# Reviewing nanobody substitutions against an IS200/IS605 family transposase

This site on a bacterial IS200/IS605 family transposase poses a mixed chemical problem. Its helices present hydrophobic side chains among polar amides and next to a cluster of lysine and arginine. A binder has to cover the nonpolar surface while accommodating groups that are costly to strip of water.

Target sequence: MNYHLVLVTKYRHKCINNNLSSSLYQIILNICSLWKVTLNQFNHDKDHIHLLLEFTPNIGPDKFINNLKTVSFRLLRKKYSTYLYKYYWKPYFWSRSYCLISTGGASIDIIKKYIQNQNK

Starting nanobody (VHH): QVQLQESGGGLVQPGGSLRLSCAASGFTLSSYFMSWVRQAPGEGREWVSDIFPVTGATFYADSVKGRFTIARDNVKNTLYLLMDSLKSDDTAVYYCARFDVGPDADPDDFEHWGQGTQVTVSS

Here is the predicted structure of the unmutated complex.
Amino acid sequence: MNYHLVLVTKYRHKCINNNLSSSLYQIILNICSLWKVTLNQFNHDKDHIHLLLEFTPNIGPDKFINNLKTVSFRLLRKKYSTYLYKYYWKPYFWSRSYCLISTGGASIDIIKKYIQNQNK
Amino acid sequence: QVQLQESGGGLVQPGGSLRLSCAASGFTLSSYFMSWVRQAPGEGREWVSDIFPVTGATFYADSVKGRFTIARDNVKNTLYLLMDSLKSDDTAVYYCARFDVGPDADPDDFEHWGQGTQVTVSS
């Protein structure tokens, strides 16, 4: 079962530079490995990431997404604290919401609308 | 219970080599995200290297890439940092850190740190 997962930075801050993206990719790849979730694609822009994921039937997507957001947030915040403080003085990184949608049909249009509507 | 103890620091000349060790007890080292982190006097912490649980995939900061190697010995339950071509900028206290990133992670037990070992690179 293949899904698009989109995570957006809190307040749409354009804080995902090349160094942070490289670290984030490695963190996510290894979280996926620990959960036995297949990461088929990783793409980013300065204020969001887009993952193509394959779940097995026995995985709860909400538990996986919560773990992914929490761990990536905590590790990034510790590794890049001085850089991220410029954008967030409180312990933030990800928006509370996420977009998880099965592949096919109008999924790309739905993803684009989700990204556009986050924090206007 | 969970303990991390670094050793192997010392005084070394530029261009020299050191091997840092982090003896782990109370847990299986290969099941956790492990890092080496350093802190120079008056500066913030700088992440040096990571080794990921299970797979053993590694990550290095650009400042040490090609010179440092992270490794683990699962029999001795010990993490290593092999440092070659040392520079004065590598002078710092080096810490070993453990992070629980798995599906069964306890969020209240996310991180554990060692006491640190001093590395001084001086001509």
């Amino acid at each position: 079962m293949n899904y698009h997962l989109v995570l957006v930075t809190k307040y749409r801050h354009k804080c995902i530079n090349n160094n942070l993206s490289s670290s984030l990719y490695q963190i996510i790849l290894n979280i996926c490995s620990l959960w036995k979730v297949t990461l088929n694609q990783f793409n980013h822009d300065k204020d969001h990431i887009h993952l193509l994921l394959e779940f097995t039937p026995n995985i709860g997507p909400d538990k996986f997404i919560n773990n992914l957001k929490t761990v990536s947030f905590r590790l990034l915040r510790k590794k890049y604290s001085t850089y991220l403080y410029k954008y967030y003085w409180k312990p933030y990184f990800w928006s509370r919401s996420y977009c998880l949608i099965s592949t096919g049909g109008a999924s790309i249009d739905i993803i684009k609308k989700y990204i556009q509507n986050q924090n206007k | 219970q969970v303990q991390l103890q670094e050793s192997g620091g010392g005084l070394v000349q530029p261009g020299g080599s050191l091997r840092l060790s982090c003896a782990a007890s109370g847990f299986t080292l290969s099941s956790y995200f492990m890092s080496w982190v350093r802190q120079a006097p008056g500066e913030g912490r700088e992440w040096v290297s990571d080794i990921f649980p299970v797979t053993g995939a590694t990550f290095y900061a650009d400042s040490v890439k090609g010179r440092f190697t992270i490794a683990r010995d699962n029999v001795k339950n010990t993490l290593y940092l092999l440092m070659d071509s040392l520079k004065s900028d590598d002078t710092a206290v080096y810490y070993c850190a453990r992070f629980d990133v798995g599906p069964d992670a306890d969020p209240d037990d996310f991180e554990h740190w060692g006491q640190g070992t001093q590395v001084t690179v001086s001509s």

All structures and binding effects described here are computed by a structure prediction model; none is measured in a laboratory. Residues are numbered sequentially along each chain, without an antibody numbering scheme. Each design makes one substitution in the working design, the best binder up to that point.

## P103->I

Binder P103, in CDR3, rests against target L34 and W35. Isoleucine here is predicted to be severely damaging. No reliable bound arrangement emerges, so there are no new contacts to interpret. Isoleucine is also nonpolar, which suggests that proline matters for its shape or its restraint on the backbone. Proline stays.

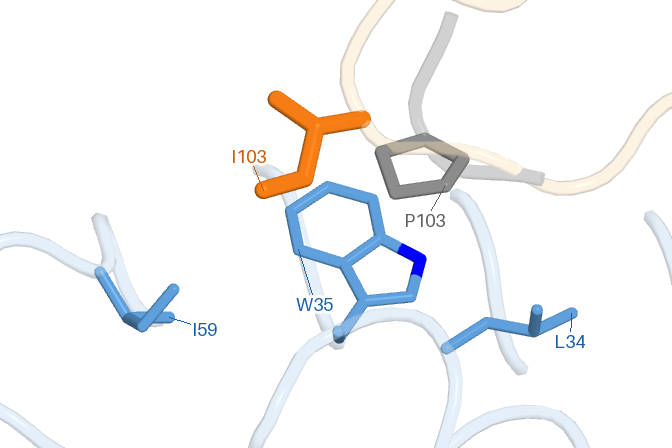
P103->I near target L34, W35 and I59, with the old side chain gray, the new one orange and target residues blue. Here and below, any dashes link polar atoms that lie close in one sampled model; some don't hold up in repeat predictions, and the text doesn't count them.

## E111->F

In CDR3, binder E111 lies along target K78 and forms a salt bridge with it. With phenylalanine, predicted affinity falls. The ring finds no steady partner, and binder F110 loses target L75. Binder F33 gains target N30 and I31, and binder V54 gains a backbone hydrogen bond to N30, but these apparently cannot repay the lost charge pairing. Glutamate is retained.

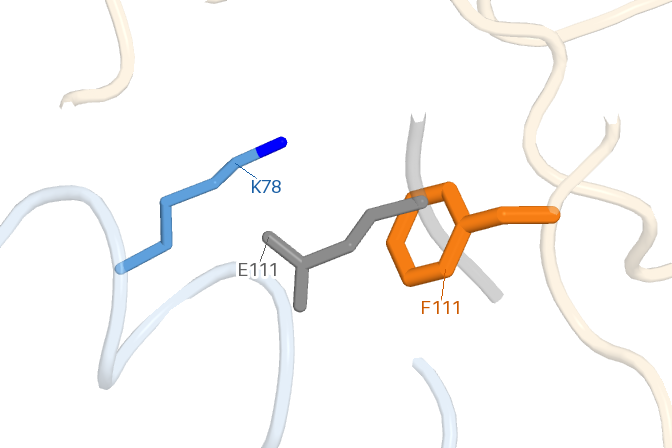
E111->F beside target K78.

## D50->Y

Binder D50, in CDR2, pairs with the charge of target K79. Tyrosine is predicted to be tolerated, with binding essentially unchanged. It trades the salt bridge for packing against target L75 and K78. Binder F33 and F52 gain contacts, while binder P107 loses its backbone hydrogen bond to target R74 and binder F110 loses target L75. These changes seem to cancel, and the working design keeps aspartate.

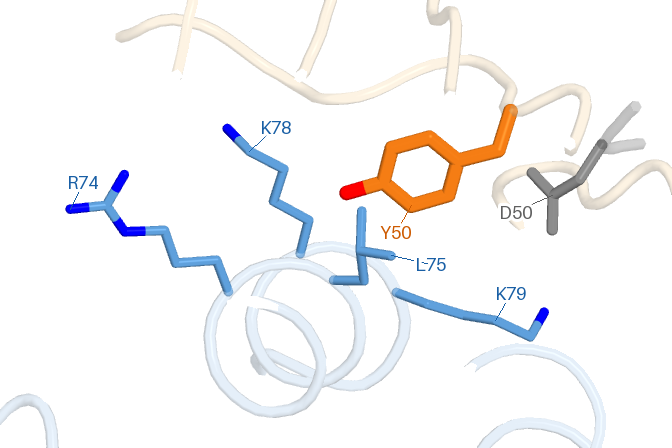
D50->Y with target R74, L75, K78 and K79.

## V101->W

Binder V101, in CDR3, touches target V71. Tryptophan is predicted to be advantageous. The indole keeps that contact, extends to target N30, L34 and L75, and hydrogen-bonds to N30. Binder A57, F59 and F110 pick up target Q26, S22 and V71 respectively, although binder P53 leaves target L34 and binder P107 loses its hydrogen bond. An aromatic side chain probably covers surface beyond valine's reach. W101 enters the working design.

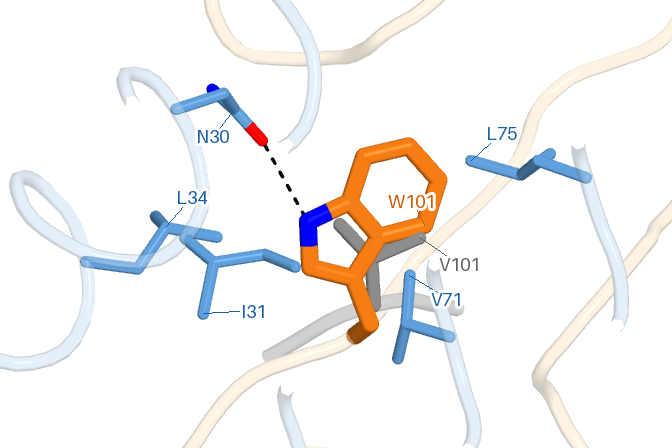
V101->W among target N30, I31, L34, V71 and L75.

## P103->L

Binder P103 still meets target L34 and W35. Leucine is strongly disfavored by the calculation, and the complex cannot be placed with confidence. As with isoleucine, a larger aliphatic group seems unable to stand in for a ring that constrains the loop. Proline remains.

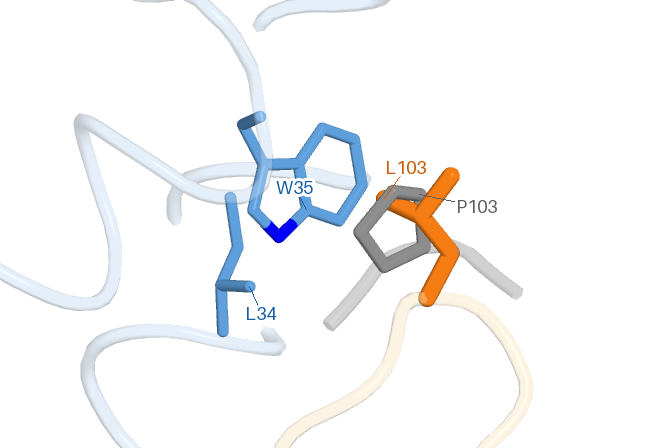
P103->L next to target L34 and W35.

## F99->W

In the working design, CDR3 residue F99 lies against target L75 and K78. Tryptophan sharply reduces predicted binding and leaves no dependable model of the complex. Its fused rings may be too wide for this space. The substitution is dropped.

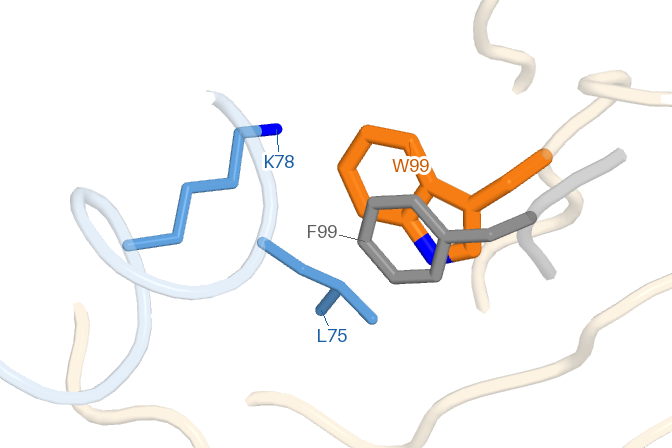
F99->W with target L75 and K78.

## F110->D

Binder F110, in CDR3, spans target V71, R74 and L75. Predicted affinity falls steeply with aspartate. A salt bridge to R74 forms, but the ring's packing disappears, as does the hydrogen bond from binder W101 to target N30. A complementary charge is probably poor compensation for uncovering nonpolar surface, and phenylalanine stays.

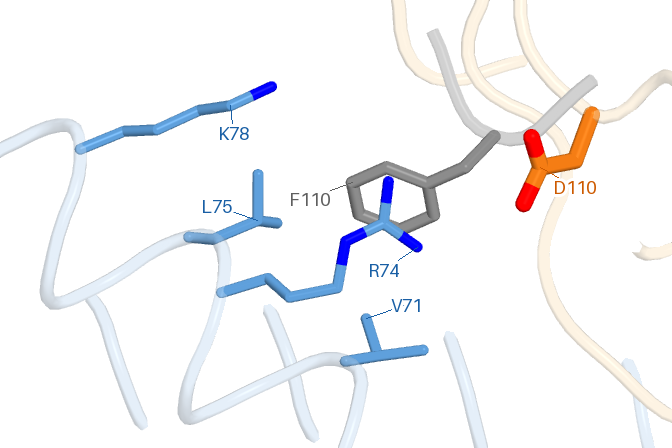
F110->D facing target V71, R74, L75 and K78.

## F99->P

Proline replaces binder F99, the ring contacting target L75 and K78. The calculation disfavors it heavily. P99 makes no consistent target contact and the binder shifts: its D50 switches from target K79 to K78, and its F59 leaves target S22 and Q26, while its F33 and F52 find additional contacts. Losing the aromatic ring and restricting the backbone may both contribute. The working design is unchanged.

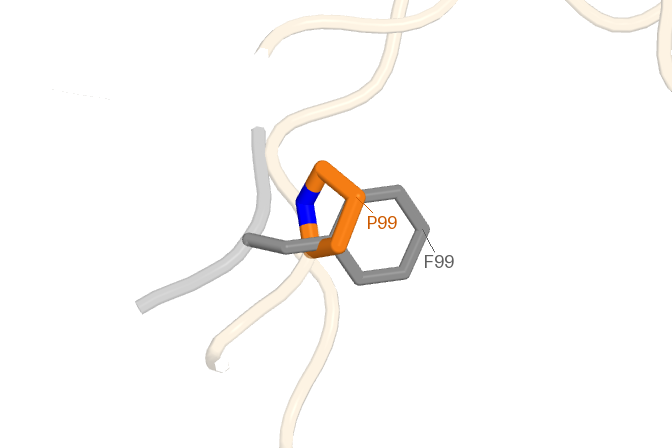
F99->P, with the previous binder superimposed on the new pose.

## E111->Y

Binder E111 now forms salt bridges with target R74 and K78. Tyrosine is predicted to be highly damaging, and the binder's placement becomes uncertain. Together with the phenylalanine result, this suggests that the position needs a negative charge opposite the basic cluster. Glutamate is kept.

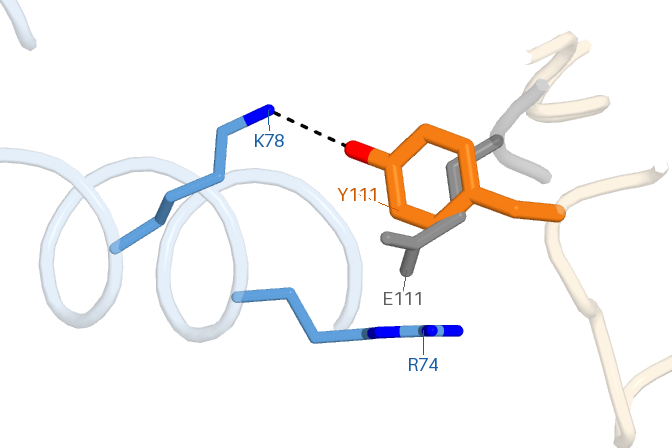
E111->Y near target R74 and K78.

## F59->S

Binder F59, in CDR2, covers target S22, S23 and Q26. With serine, predicted binding is greatly reduced, and no trustworthy arrangement is found. Although these target residues are polar, they probably offer a packing surface that serine is too short to cover. The ring is retained.

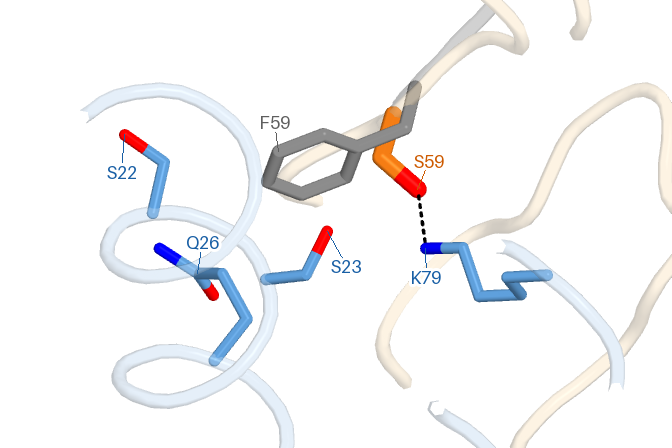
F59->S with target S22, S23, Q26 and K79.

## V54->Y

Binder V54, in CDR2, only grazes target N30 and S33. Tyrosine brings a large fall in predicted affinity. It settles against S33 with no losses elsewhere, so the contacts do not explain the result. Valine stays.

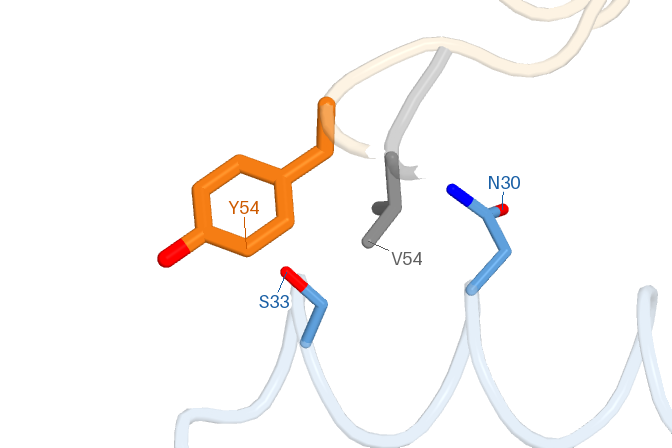
V54->Y beside target N30 and S33.

## T55->S

Binder T55, also in CDR2, hydrogen-bonds to target Q26. Serine is predicted to be very damaging and yields no convincing complex. Because serine retains a hydroxyl, threonine's methyl group may help to orient that bond or shape the loop. Threonine remains.

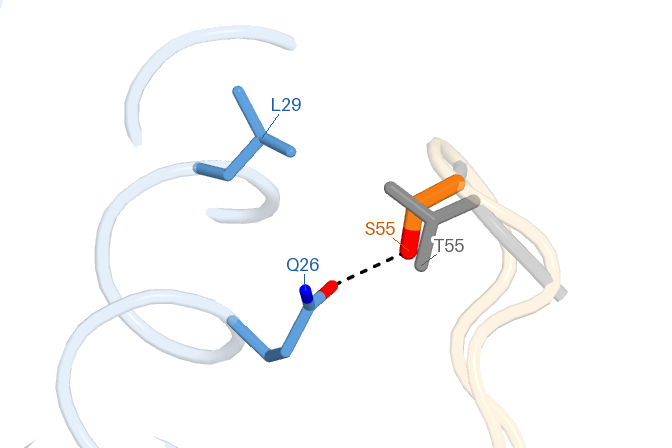
T55->S near target Q26 and L29.

## F99->Y

This substitution adds a hydroxyl to binder F99, which sits against target L75 and K78. Predicted binding is improved. Tyrosine keeps the same partners, while binder E111 loses its salt bridge to target R74, so the contacts leave the gain unexplained. Unlike tryptophan or proline, tyrosine preserves the original ring shape, which probably lets it fit. The working design now carries Y99 and W101.

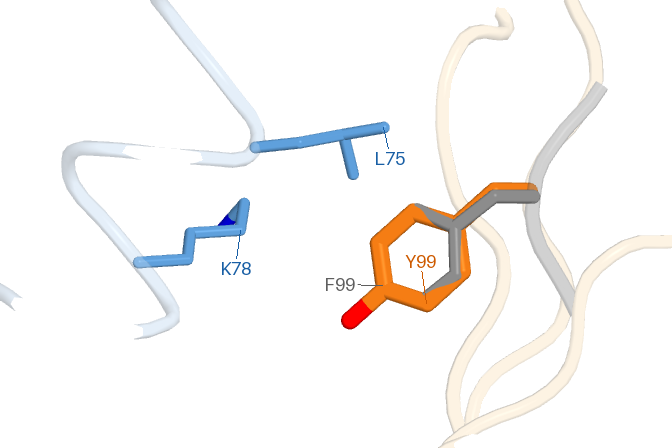
F99->Y with target L75 and K78.

## W101->V

Binder W101 contacts target N30, L34, V71 and L75 and hydrogen-bonds to N30. Restoring the starting valine, now alongside binder Y99, is strongly disfavored by the calculation. Valine packs only against target V71, with a backbone hydrogen bond to target N67. Binder F110 also loses V71, though binder F33 and V54 gain contacts. Broad coverage from position 101 again appears important, and the reversion is discarded.

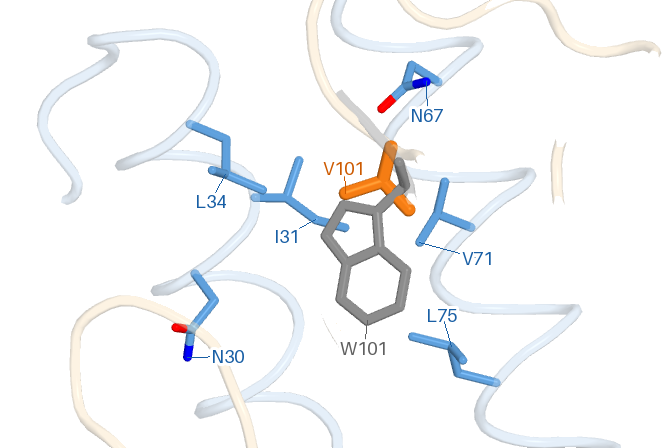
W101->V among target N30, I31, L34, N67, V71 and L75.

## F52->I

Binder F52, in CDR2, leans on target Q26 and I27. Predicted affinity falls sharply with isoleucine, and no well-defined binding mode remains. A branched aliphatic group probably cannot reproduce the flat face that phenylalanine offers this helix. F52 is kept.

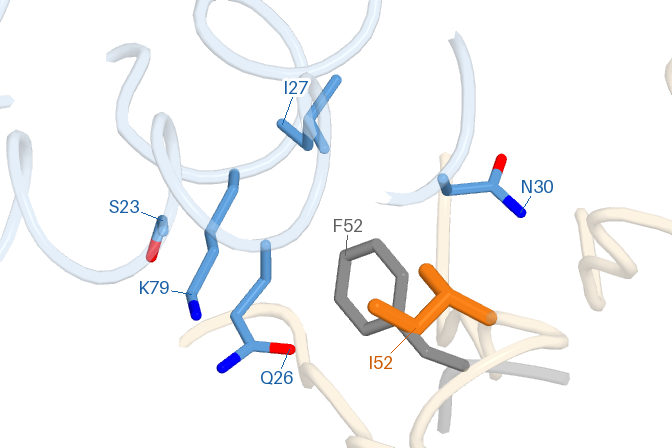
F52->I with target S23, Q26, I27, N30 and K79.

## W101->F

Phenylalanine replaces binder W101, which hydrogen-bonds to target N30 and lies across N30, L34, V71 and L75. Predicted affinity rises. The smaller ring gives up the hydrogen bond but keeps all those packing partners and adds target I31. Across valine, tryptophan and phenylalanine, the likely requirement is a well-fitting aromatic ring, with the hydrogen bond dispensable. F101 is carried forward.

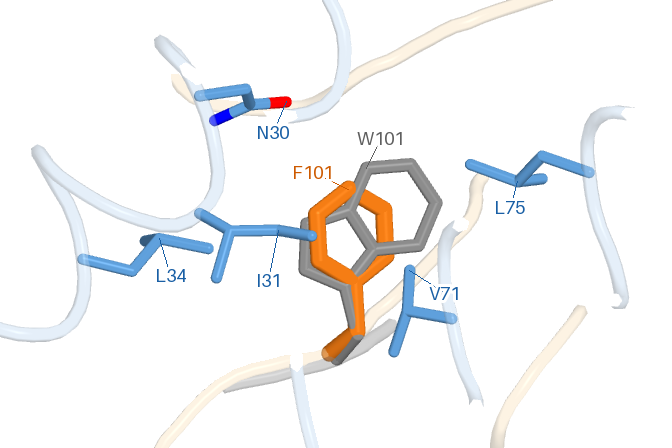
W101->F among target N30, I31, L34, V71 and L75.

## The resulting design: F99->Y and V101->F

The best design overall differs from the start by F99->Y and V101->F. Its predicted binding is greatly improved, and its interface is modelled with confidence.

Final sequence: QVQLQESGGGLVQPGGSLRLSCAASGFTLSSYFMSWVRQAPGEGREWVSDIFPVTGATFYADSVKGRFTIARDNVKNTLYLLMDSLKSDDTAVYYCARYDFGPDADPDDFEHWGQGTQVTVSS

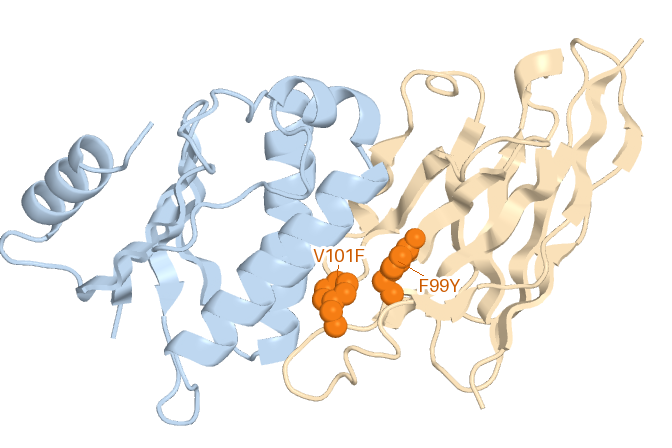
The whole final complex, with the target pale blue, the binder pale orange and the side chains that differ from the start as orange spheres.

## What this target wants from a binder

The predictions favor an aromatic CDR3 surface over the target's hydrophobic patch. Binder position 101 reaches target N30, I31, L34, V71 and L75, with phenylalanine preferred to tryptophan and both to valine. At binder position 99, against target L75 and K78, tyrosine leads phenylalanine, while tryptophan and proline are strongly disfavored. The calculations also favor keeping binder F110 over target V71, R74 and L75, and binder P103 against target L34 and W35.

In CDR2, the predictions favor rings at binder positions 52 and 59 and threonine at 55, all gathered around target Q26, and valine over tyrosine at 54. At the basic edge, they favor binder E111 paired with target K78, whereas the bridge from binder D50 to target K79 can be exchanged for tyrosine packing.

On these predictions, the changes to avoid are replacing the CDR3 proline with a larger aliphatic residue, putting an aromatic group at binder position 111, and giving up an interface ring for a smaller nonaromatic side chain, even one that offers a salt bridge.